The binder covers a stretch of β-sheet on SecB, a protein-export chaperone from Pseudomonadota, where threonines and nonpolar side chains lie among charged ones. It is a 92-residue minibinder that lays its second and third helices against these strands.

SecB sequence: MSEQQELQPAFSIEKIYVKDISLEVPNAPQVFLEQAQPEIDMQLASAGQQLDDGFFEVTLTVTVTAKLPEKTMFLCEVAQAGIFQIRNIPGEDLDPILGVACPNILFPYARETVSSVVNRAGFPPVLLAPINFEALYMQQRAQQAEAGNA

Starting binder: SSPEEELLEALRILLERILAILEELLEAVRKDPSPEGAYEESNANFYRNRARKLLREAEEGTVDEAHVRFLARKVGRSVGRYARHRARAAAQ

The two are predicted to dock like this:
């Protein structure tokens, strides 16, 4: 009987949802007469915060801008979120779960939402390239260490 | 000066105002340990980086008005969400 002695790490996805969607097509209808391919730019950020004991909200915000040489085709931003239950995990291991694992889980949902919204705007769906969230997490940590040093 | 030069100057001024608003928001949210504070801090940092990039483009004469106005609206929504959060927290 050892039910109380060694608590096992636990991770579960409780809910996935969109907190915010923004779409603008500032040059409609003229932009639909253009035949050039747009230059696509993607920017993203994530944040994680404890809601209650063992429960966290992680939000991945993705901004996609598409531009032609002389005008913007569209601007789209999605705040994709999830509630995660994370238990029995040391704090030093919690940060990469919130900063890497959770955003990795959320990104396919954010990608699909961007693609769908852009298609509803009258443009072909945009397929966002995969993101290396571990690399971004390490980059952010390095920047924070430099800021703390300064 | 030309209408194009007047627009670039107006966009530069707007971006400087956006940056000032974001610095004020950052000062407030950094003191707020709530999930709402953390969310808007992330947004404020994200929008500040974008505003700085757009300001450089405005100084180079290459800025897109649509991007600047979109950013202004996103910043306004962030500020408004945070203000409502603070009002609800104060009412409790």
């Amino acid at each position: 009987m050892s039910e109380q002695q060694e608590l096992q790490p636990a991770f579960s996805i409780e809910k996935i949802y969109v907190k915010d969607i923004s779409l603008e097509v500032p040059n409609a209808p003229q932009v639909f007469l253009e035949q050039a391919q747009p230059e696509i730019d993607m920017q993203l950020a994530s944040a994680g915060q404890q809601l209650d004991d063992g429960f966290f909200e992680v939000t991945l915000t993705v901004t996609v801008t598409a531009k032609l040489p002389e005008k913007t085709m569209f601007l789209c931003e999605v705040a994709q979120a999830g509630i995660f239950q994370i238990r029995n995990i040391p704090g030093e291991d919690l940060d990469p779960i919130l900063g890497v694992a959770c955003p990795n889980i959320l990104f396919p949902y954010a990608r699909e939402t961007v693609s769908s919204v852009v298609n509803r705007a009258g443009f072909p769906p945009v397929l966002l390239a995969p993101i290396n969230f571990e690399a971004l997490y390490m980059q952010q940590r390095a920047q924070q260490a430099e800021a703390g040093n300064a | 000066s030309s209408p194009e030069e007047e627009l670039l100057e107006a966009l530069r001024i707007l971006l400087e105002r956006i940056l000032a608003i974001l610095e004020e928001l950052l000062e407030a949210v950094r003191k707020d340990p709530s999930p709402e504070g953390a969310y808007e801090e992330s947004n404020a940092n994200f929008y500040r980086n974008r505003a700085r990039k757009l300001l450089r483009e405005a100084e180079e004469g290459t800025v897109d008005e649509a991007h600047v106005r979109f950013l202004a609206r996103k910043v306004g929504r962030s500020v408004g969400r945070y203000a409502r959060h603070r009002a609800r927290a104060a009412a409790q």

All structures here are models, and the binding effects estimated from them have not been tested in the laboratory. Each mutant is made from and compared with the baseline, the best design up to that point.

## Mutant 1: position 35

What does P35->A do near the start of the binder's second helix?

Result: Predicted binding is essentially unchanged, and proline stays. Its ring rests against SecB's L51, while alanine only grazes Q49 and L51, suggesting that this packing contributes little.

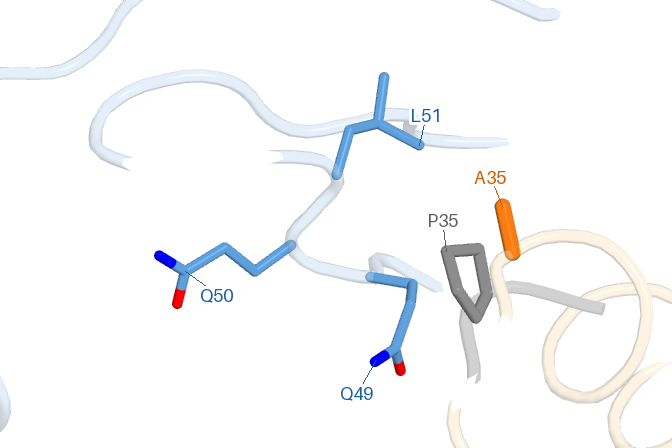
P35->A beside SecB's Q49, Q50 and L51, with the old side chain gray, the new one orange and target residues blue. These views use one predicted model apiece and draw its polar contacts as dashes; the text counts only contacts that most of the models share.

## Mutant 2: position 64

How does D64->N fare in the binder loop before the third helix?

Result: It is predicted to improve binding and joins the baseline. Both side chains hydrogen-bond to SecB's T72, but asparagine is uncharged. Binder H67 gains a hydrogen bond to the same threonine, which may contribute, although binder R77 loses one to SecB's S22.

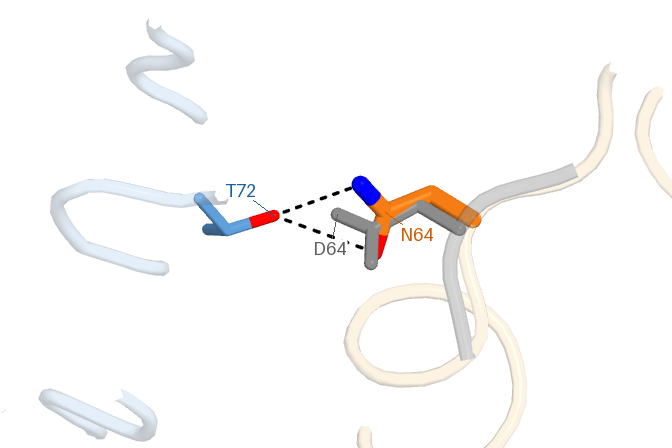
D64->N next to SecB's T72.

## Mutant 3: position 67

What happens when H67->E puts an acid on the binder's third helix?

Result: Little change in binding is expected, so histidine remains. Glutamate keeps touching SecB's T65 and trades contacts with T72 and L75 for a salt bridge to SecB's K67. Binder R50 also lets go of SecB's T63 and E77. The gain and losses may cancel.

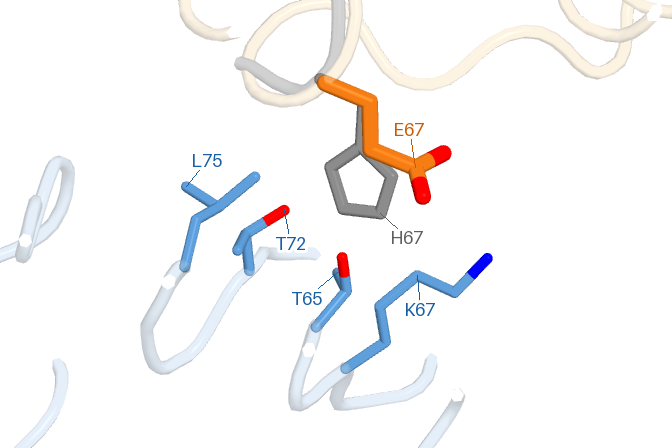
H67->E among SecB's T65, K67, T72 and L75.

## Mutant 4: position 39

What comes of Y39->D in the binder's second helix?

Result: This replacement is expected to hurt and is dropped. Tyrosine lies against SecB's K19 and T59. Aspartate forms a salt bridge with that lysine but sits near SecB's acidic E57, and binder P35 loses contact with SecB's L51. Repulsion and lost packing probably outweigh the new charge pair.

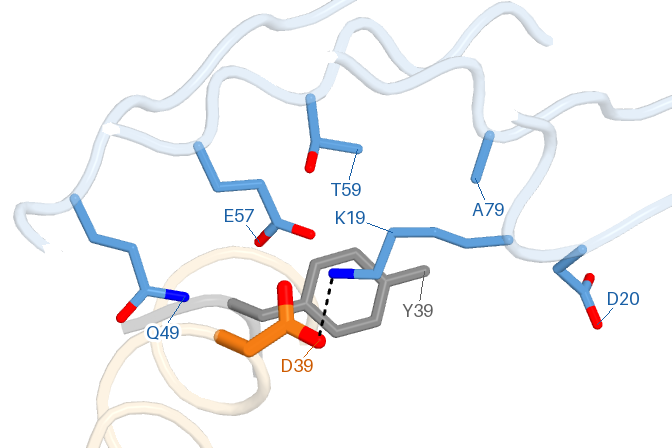
Y39->D with SecB's K19, E57 and T59.

## Mutant 5: position 67

How does a larger ring, H67->Y, affect the binder?

Result: It is predicted to impair binding, and the baseline stands. Tyrosine keeps SecB's L75 and reaches T63, but gives up histidine's contact with T65 and hydrogen bond to T72. Binder R50 loses its hold on T63, perhaps crowded out by the ring.

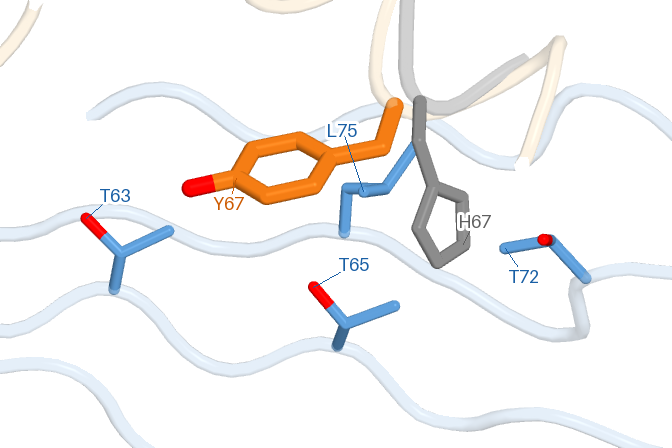
H67->Y among SecB's T63, T65, T72 and L75.

## Mutant 6: position 46

What if F46->N places a small polar side chain midway along the binder's second helix?

Result: Modeled binding stays about level, and asparagine is not adopted. Phenylalanine spans SecB's Q43, L44, A45 and T61, whereas asparagine touches only A45. The contacts do not explain why this costs so little.

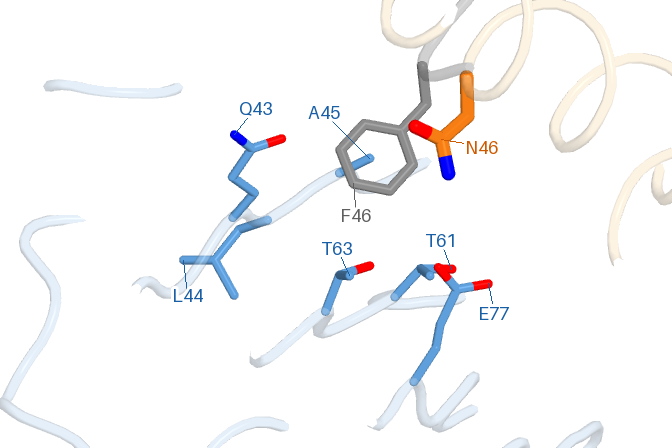
F46->N over SecB's Q43, L44, A45 and T61.

## Mutant 7: position 70

What is the effect of F70->D in the binder's third helix?

Result: It is predicted to impair binding severely and is discarded. Phenylalanine covers SecB's S22, E24, L75, C76 and E77; with aspartate, the binder cannot be placed reliably. Losing that broad cover is a likely cause, and the nearby glutamates could add repulsion.

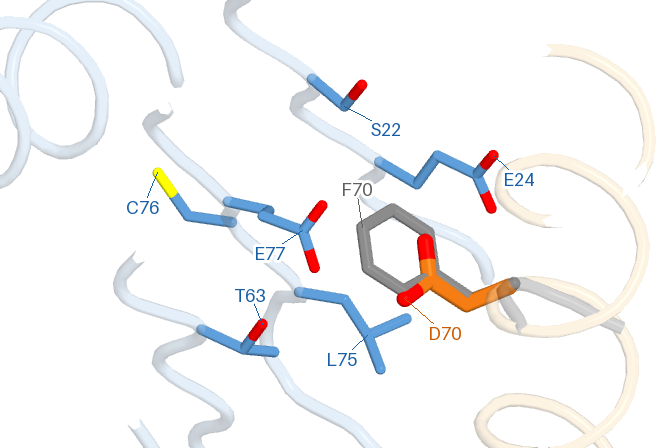
F70->D laid onto the baseline's pose, with SecB's S22, E24, L75, C76 and E77.

## Mutant 8: position 46

How does the binder respond to a flexible nonpolar side chain, F46->M?

Result: Methionine is expected to help and is carried forward. It retains phenylalanine's contacts with SecB's Q43, L44, A45 and T61. Along the same helix, binder Y39 and S42 now touch SecB's A79 and A47, respectively, and binder N43 hydrogen-bonds to T61. A more pliable side chain may let the helix settle onto the sheet.

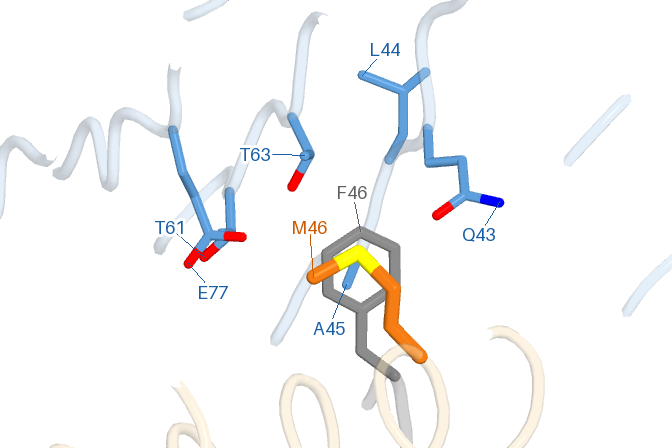
F46->M over SecB's Q43, L44, A45 and T61.

## Mutant 9: position 77

What does a charge reversal, R77->E, do in the binder's third helix?

Result: The reversal is predicted to improve binding and enters the baseline. Arginine's salt bridge with SecB's D20 gives way to two negative charges close together, normally a penalty. Binder R73 gains packing against SecB's E24, but the contacts offer no clear explanation.

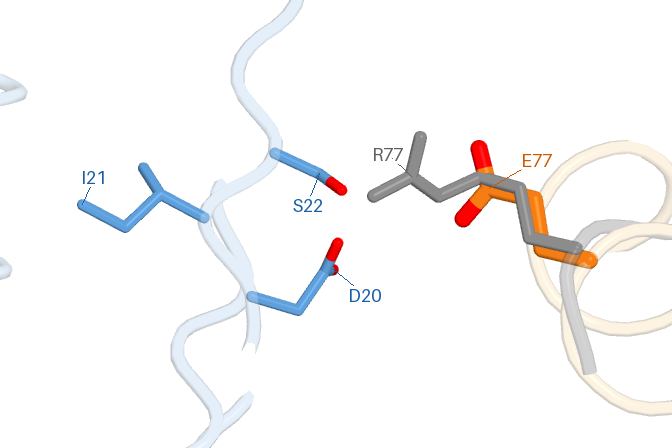
R77->E near SecB's D20, I21 and S22.

## Mutant 10: position 50

What follows from R50->I in the binder's second helix?

Result: Binding is predicted to improve, making this the new baseline. Arginine hydrogen-bonds to SecB's Q43 and T63 and forms a salt bridge with its E77. Isoleucine simply nestles against Q43 and T63, and binder M46 now reaches T63 too. Compact nonpolar packing may suit this patch better than a long, charged side chain that must shed water to bind.

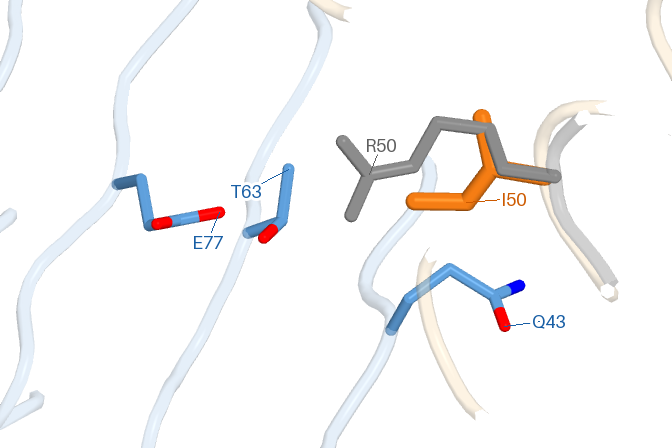
R50->I with SecB's Q43, T63 and E77.

## Mutant 11: position 70

What if F70->G removes this binder side chain altogether?

Result: It is expected to hurt greatly, so phenylalanine stays. No dependable bound arrangement emerges. Glycine has nothing with which to cover the patch around SecB's S22 and L75, and it may also loosen the helix.

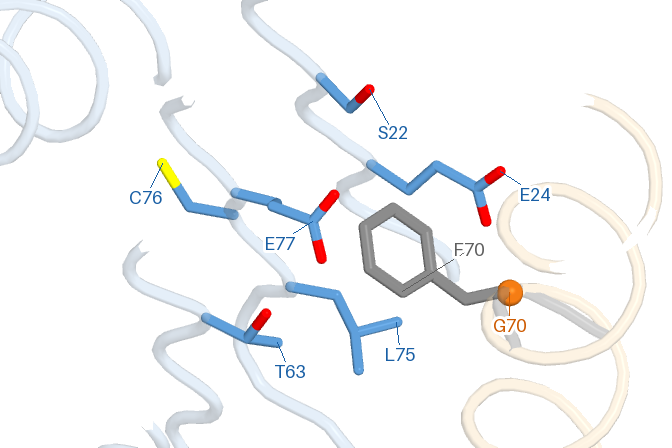
F70->G superimposed on the baseline's pose, with SecB's S22, E24, L75, C76 and E77.

## Mutant 12: position 70

How does a neutral amide, F70->N, fare at the same binder position?

Result: Asparagine is predicted to impair binding sharply and is set aside. The binder's placement is again uncertain. Since acidic, neutral and absent side chains all fare badly, losing the ring's packing across the sheet is the likeliest shared cause.

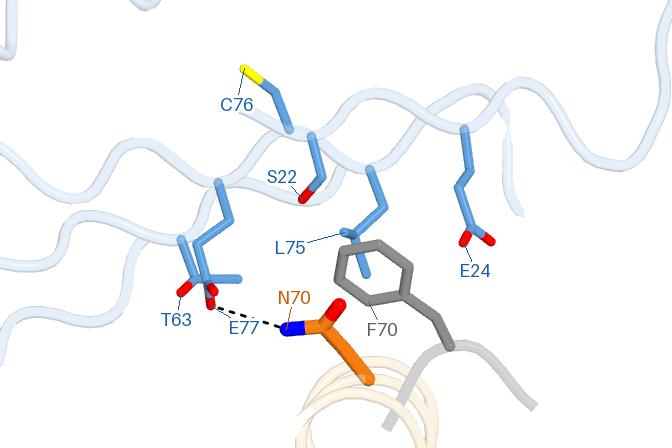
F70->N with SecB's S22, E24, L75, C76 and E77.

## Mutant 13: position 74

What does exchanging positive side chains, K74->R, do in the binder's third helix?

Result: The exchange is expected to hurt, and lysine is retained. Arginine preserves the salt bridges to SecB's D20 and E77 but loses the hydrogen bond to S22, while binder R73 loses its packing against SecB's E24. Lysine's smaller tip seems to fit better.

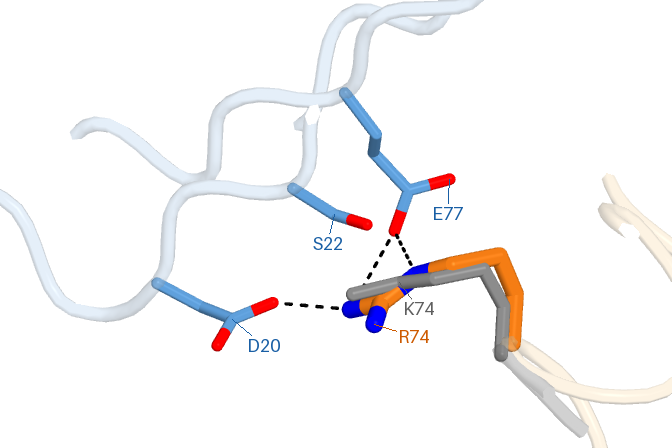
K74->R among SecB's D20, S22 and E77.

## Mutant 14: position 67

How does H67->E behave in the binder now that the baseline has changed?

Result: Predicted binding again barely moves, and histidine stays. Glutamate keeps SecB's T65, loses L75, and adds a salt bridge to K67 and a hydrogen bond to T72. The lost packing may offset these gains, as may binder K53 now lying near SecB's like-charged K67.

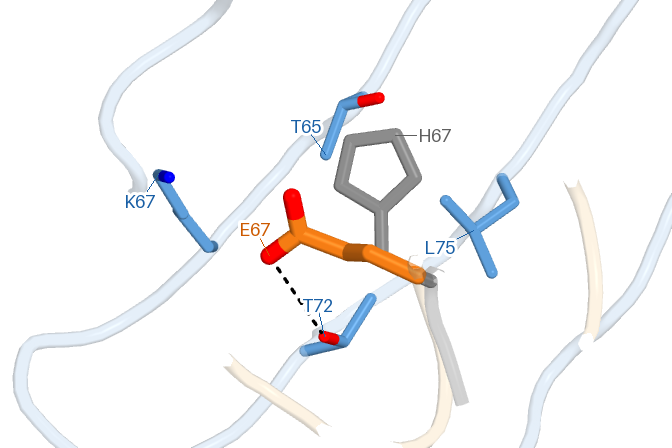
H67->E beside SecB's T65, K67, T72 and L75.

## Mutant 15: position 47

What does a smaller ring, Y47->H, do in the binder's second helix?

Result: It is predicted to impair binding and is not kept. Histidine still hydrogen-bonds to SecB's E77 but no longer presses against it as tyrosine does, suggesting that the packing matters in its own right.

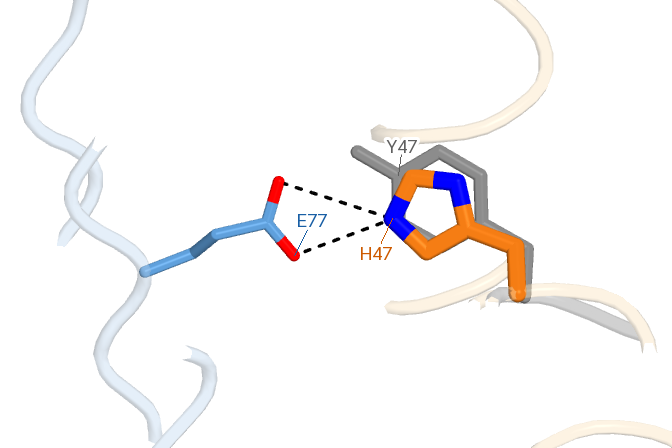
Y47->H next to SecB's E77.

## Mutant 16: position 47

And what about Y47->Q, which gives the binder a flexible amide there?

Result: Glutamine is expected to hurt as well, leaving tyrosine in place. It loses both the hydrogen bond and the packing with SecB's E77 and finds no lasting partner. Binder N43 and F70 also lose packing against SecB's T61 and C76, respectively, so tyrosine may steady the surrounding interface.

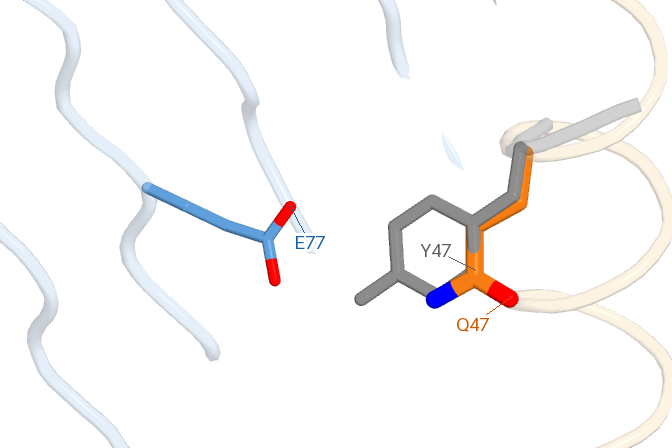
Y47->Q next to SecB's E77.

## Mutant 17: position 35

What happens when P35->Y adds bulk near the start of the binder's second helix?

Result: Tyrosine is predicted to impair binding, so proline remains. It keeps proline's contact with SecB's Q49 but loses L51, and binder Y39 parts from SecB's K19 and A79. Because alanine is tolerated here, the larger ring may be displacing this end of the helix.

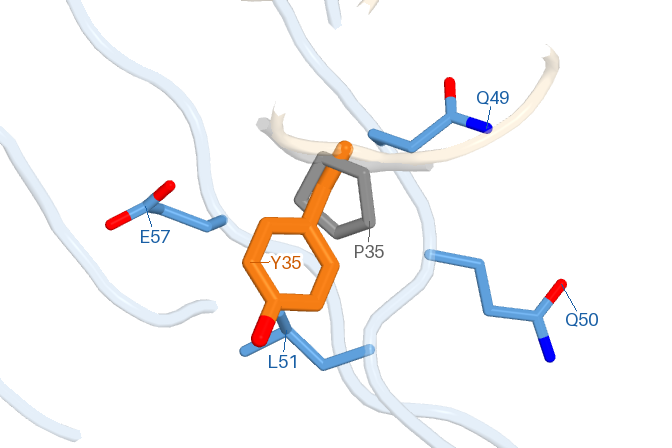
P35->Y beside SecB's Q49, Q50, L51 and E57.

## The best design

Mutant 10, carrying F46->M + R50->I + D64->N + R77->E, is the best overall. Together these replacements are predicted to improve binding greatly over the starting design, and the interface is modeled with confidence.

Final binder: SSPEEELLEALRILLERILAILEELLEAVRKDPSPEGAYEESNANMYRNIARKLLREAEEGTVNEAHVRFLARKVGESVGRYARHRARAAAQ

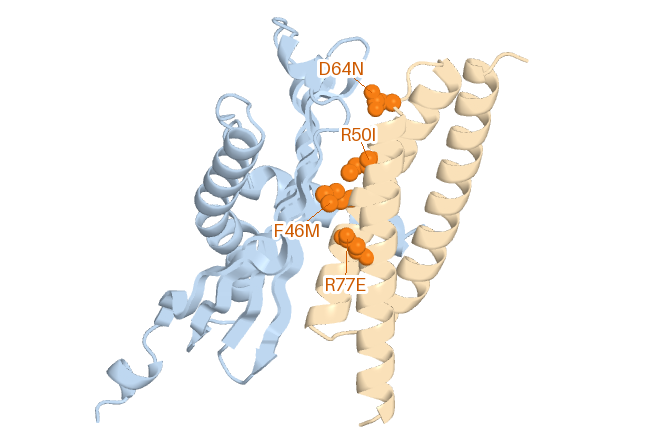
The final complex, with SecB pale blue, the binder pale orange and the side chains changed from the start as orange spheres.

## What does SecB want from a binder?

The predictions favor broad packing across the sheet, supported by well-placed polar contacts. On the binder's third helix, F70 supplies a large ring over SecB's S22, E24 and L75 through E77, while binder K74 links SecB's D20, S22 and E77. On the second helix, they favor tyrosines at 39 and 47, flexible nonpolar methionine at 46 and compact isoleucine at 50. Asparagine is preferred to aspartate at binder position 64 and, for unclear reasons, glutamate to arginine at 77.

Above all, the predictions argue against small or polar replacements for the binder's F70. They also disfavor tyrosine at binder positions 35 and 67, aspartate at 39, histidine or glutamine at 47, and arginine at 74. Salt bridges alone are a poor guide on this surface: those gained at the expense of packing bring no predicted benefit, and the best design gives up those of binder R50 and R77.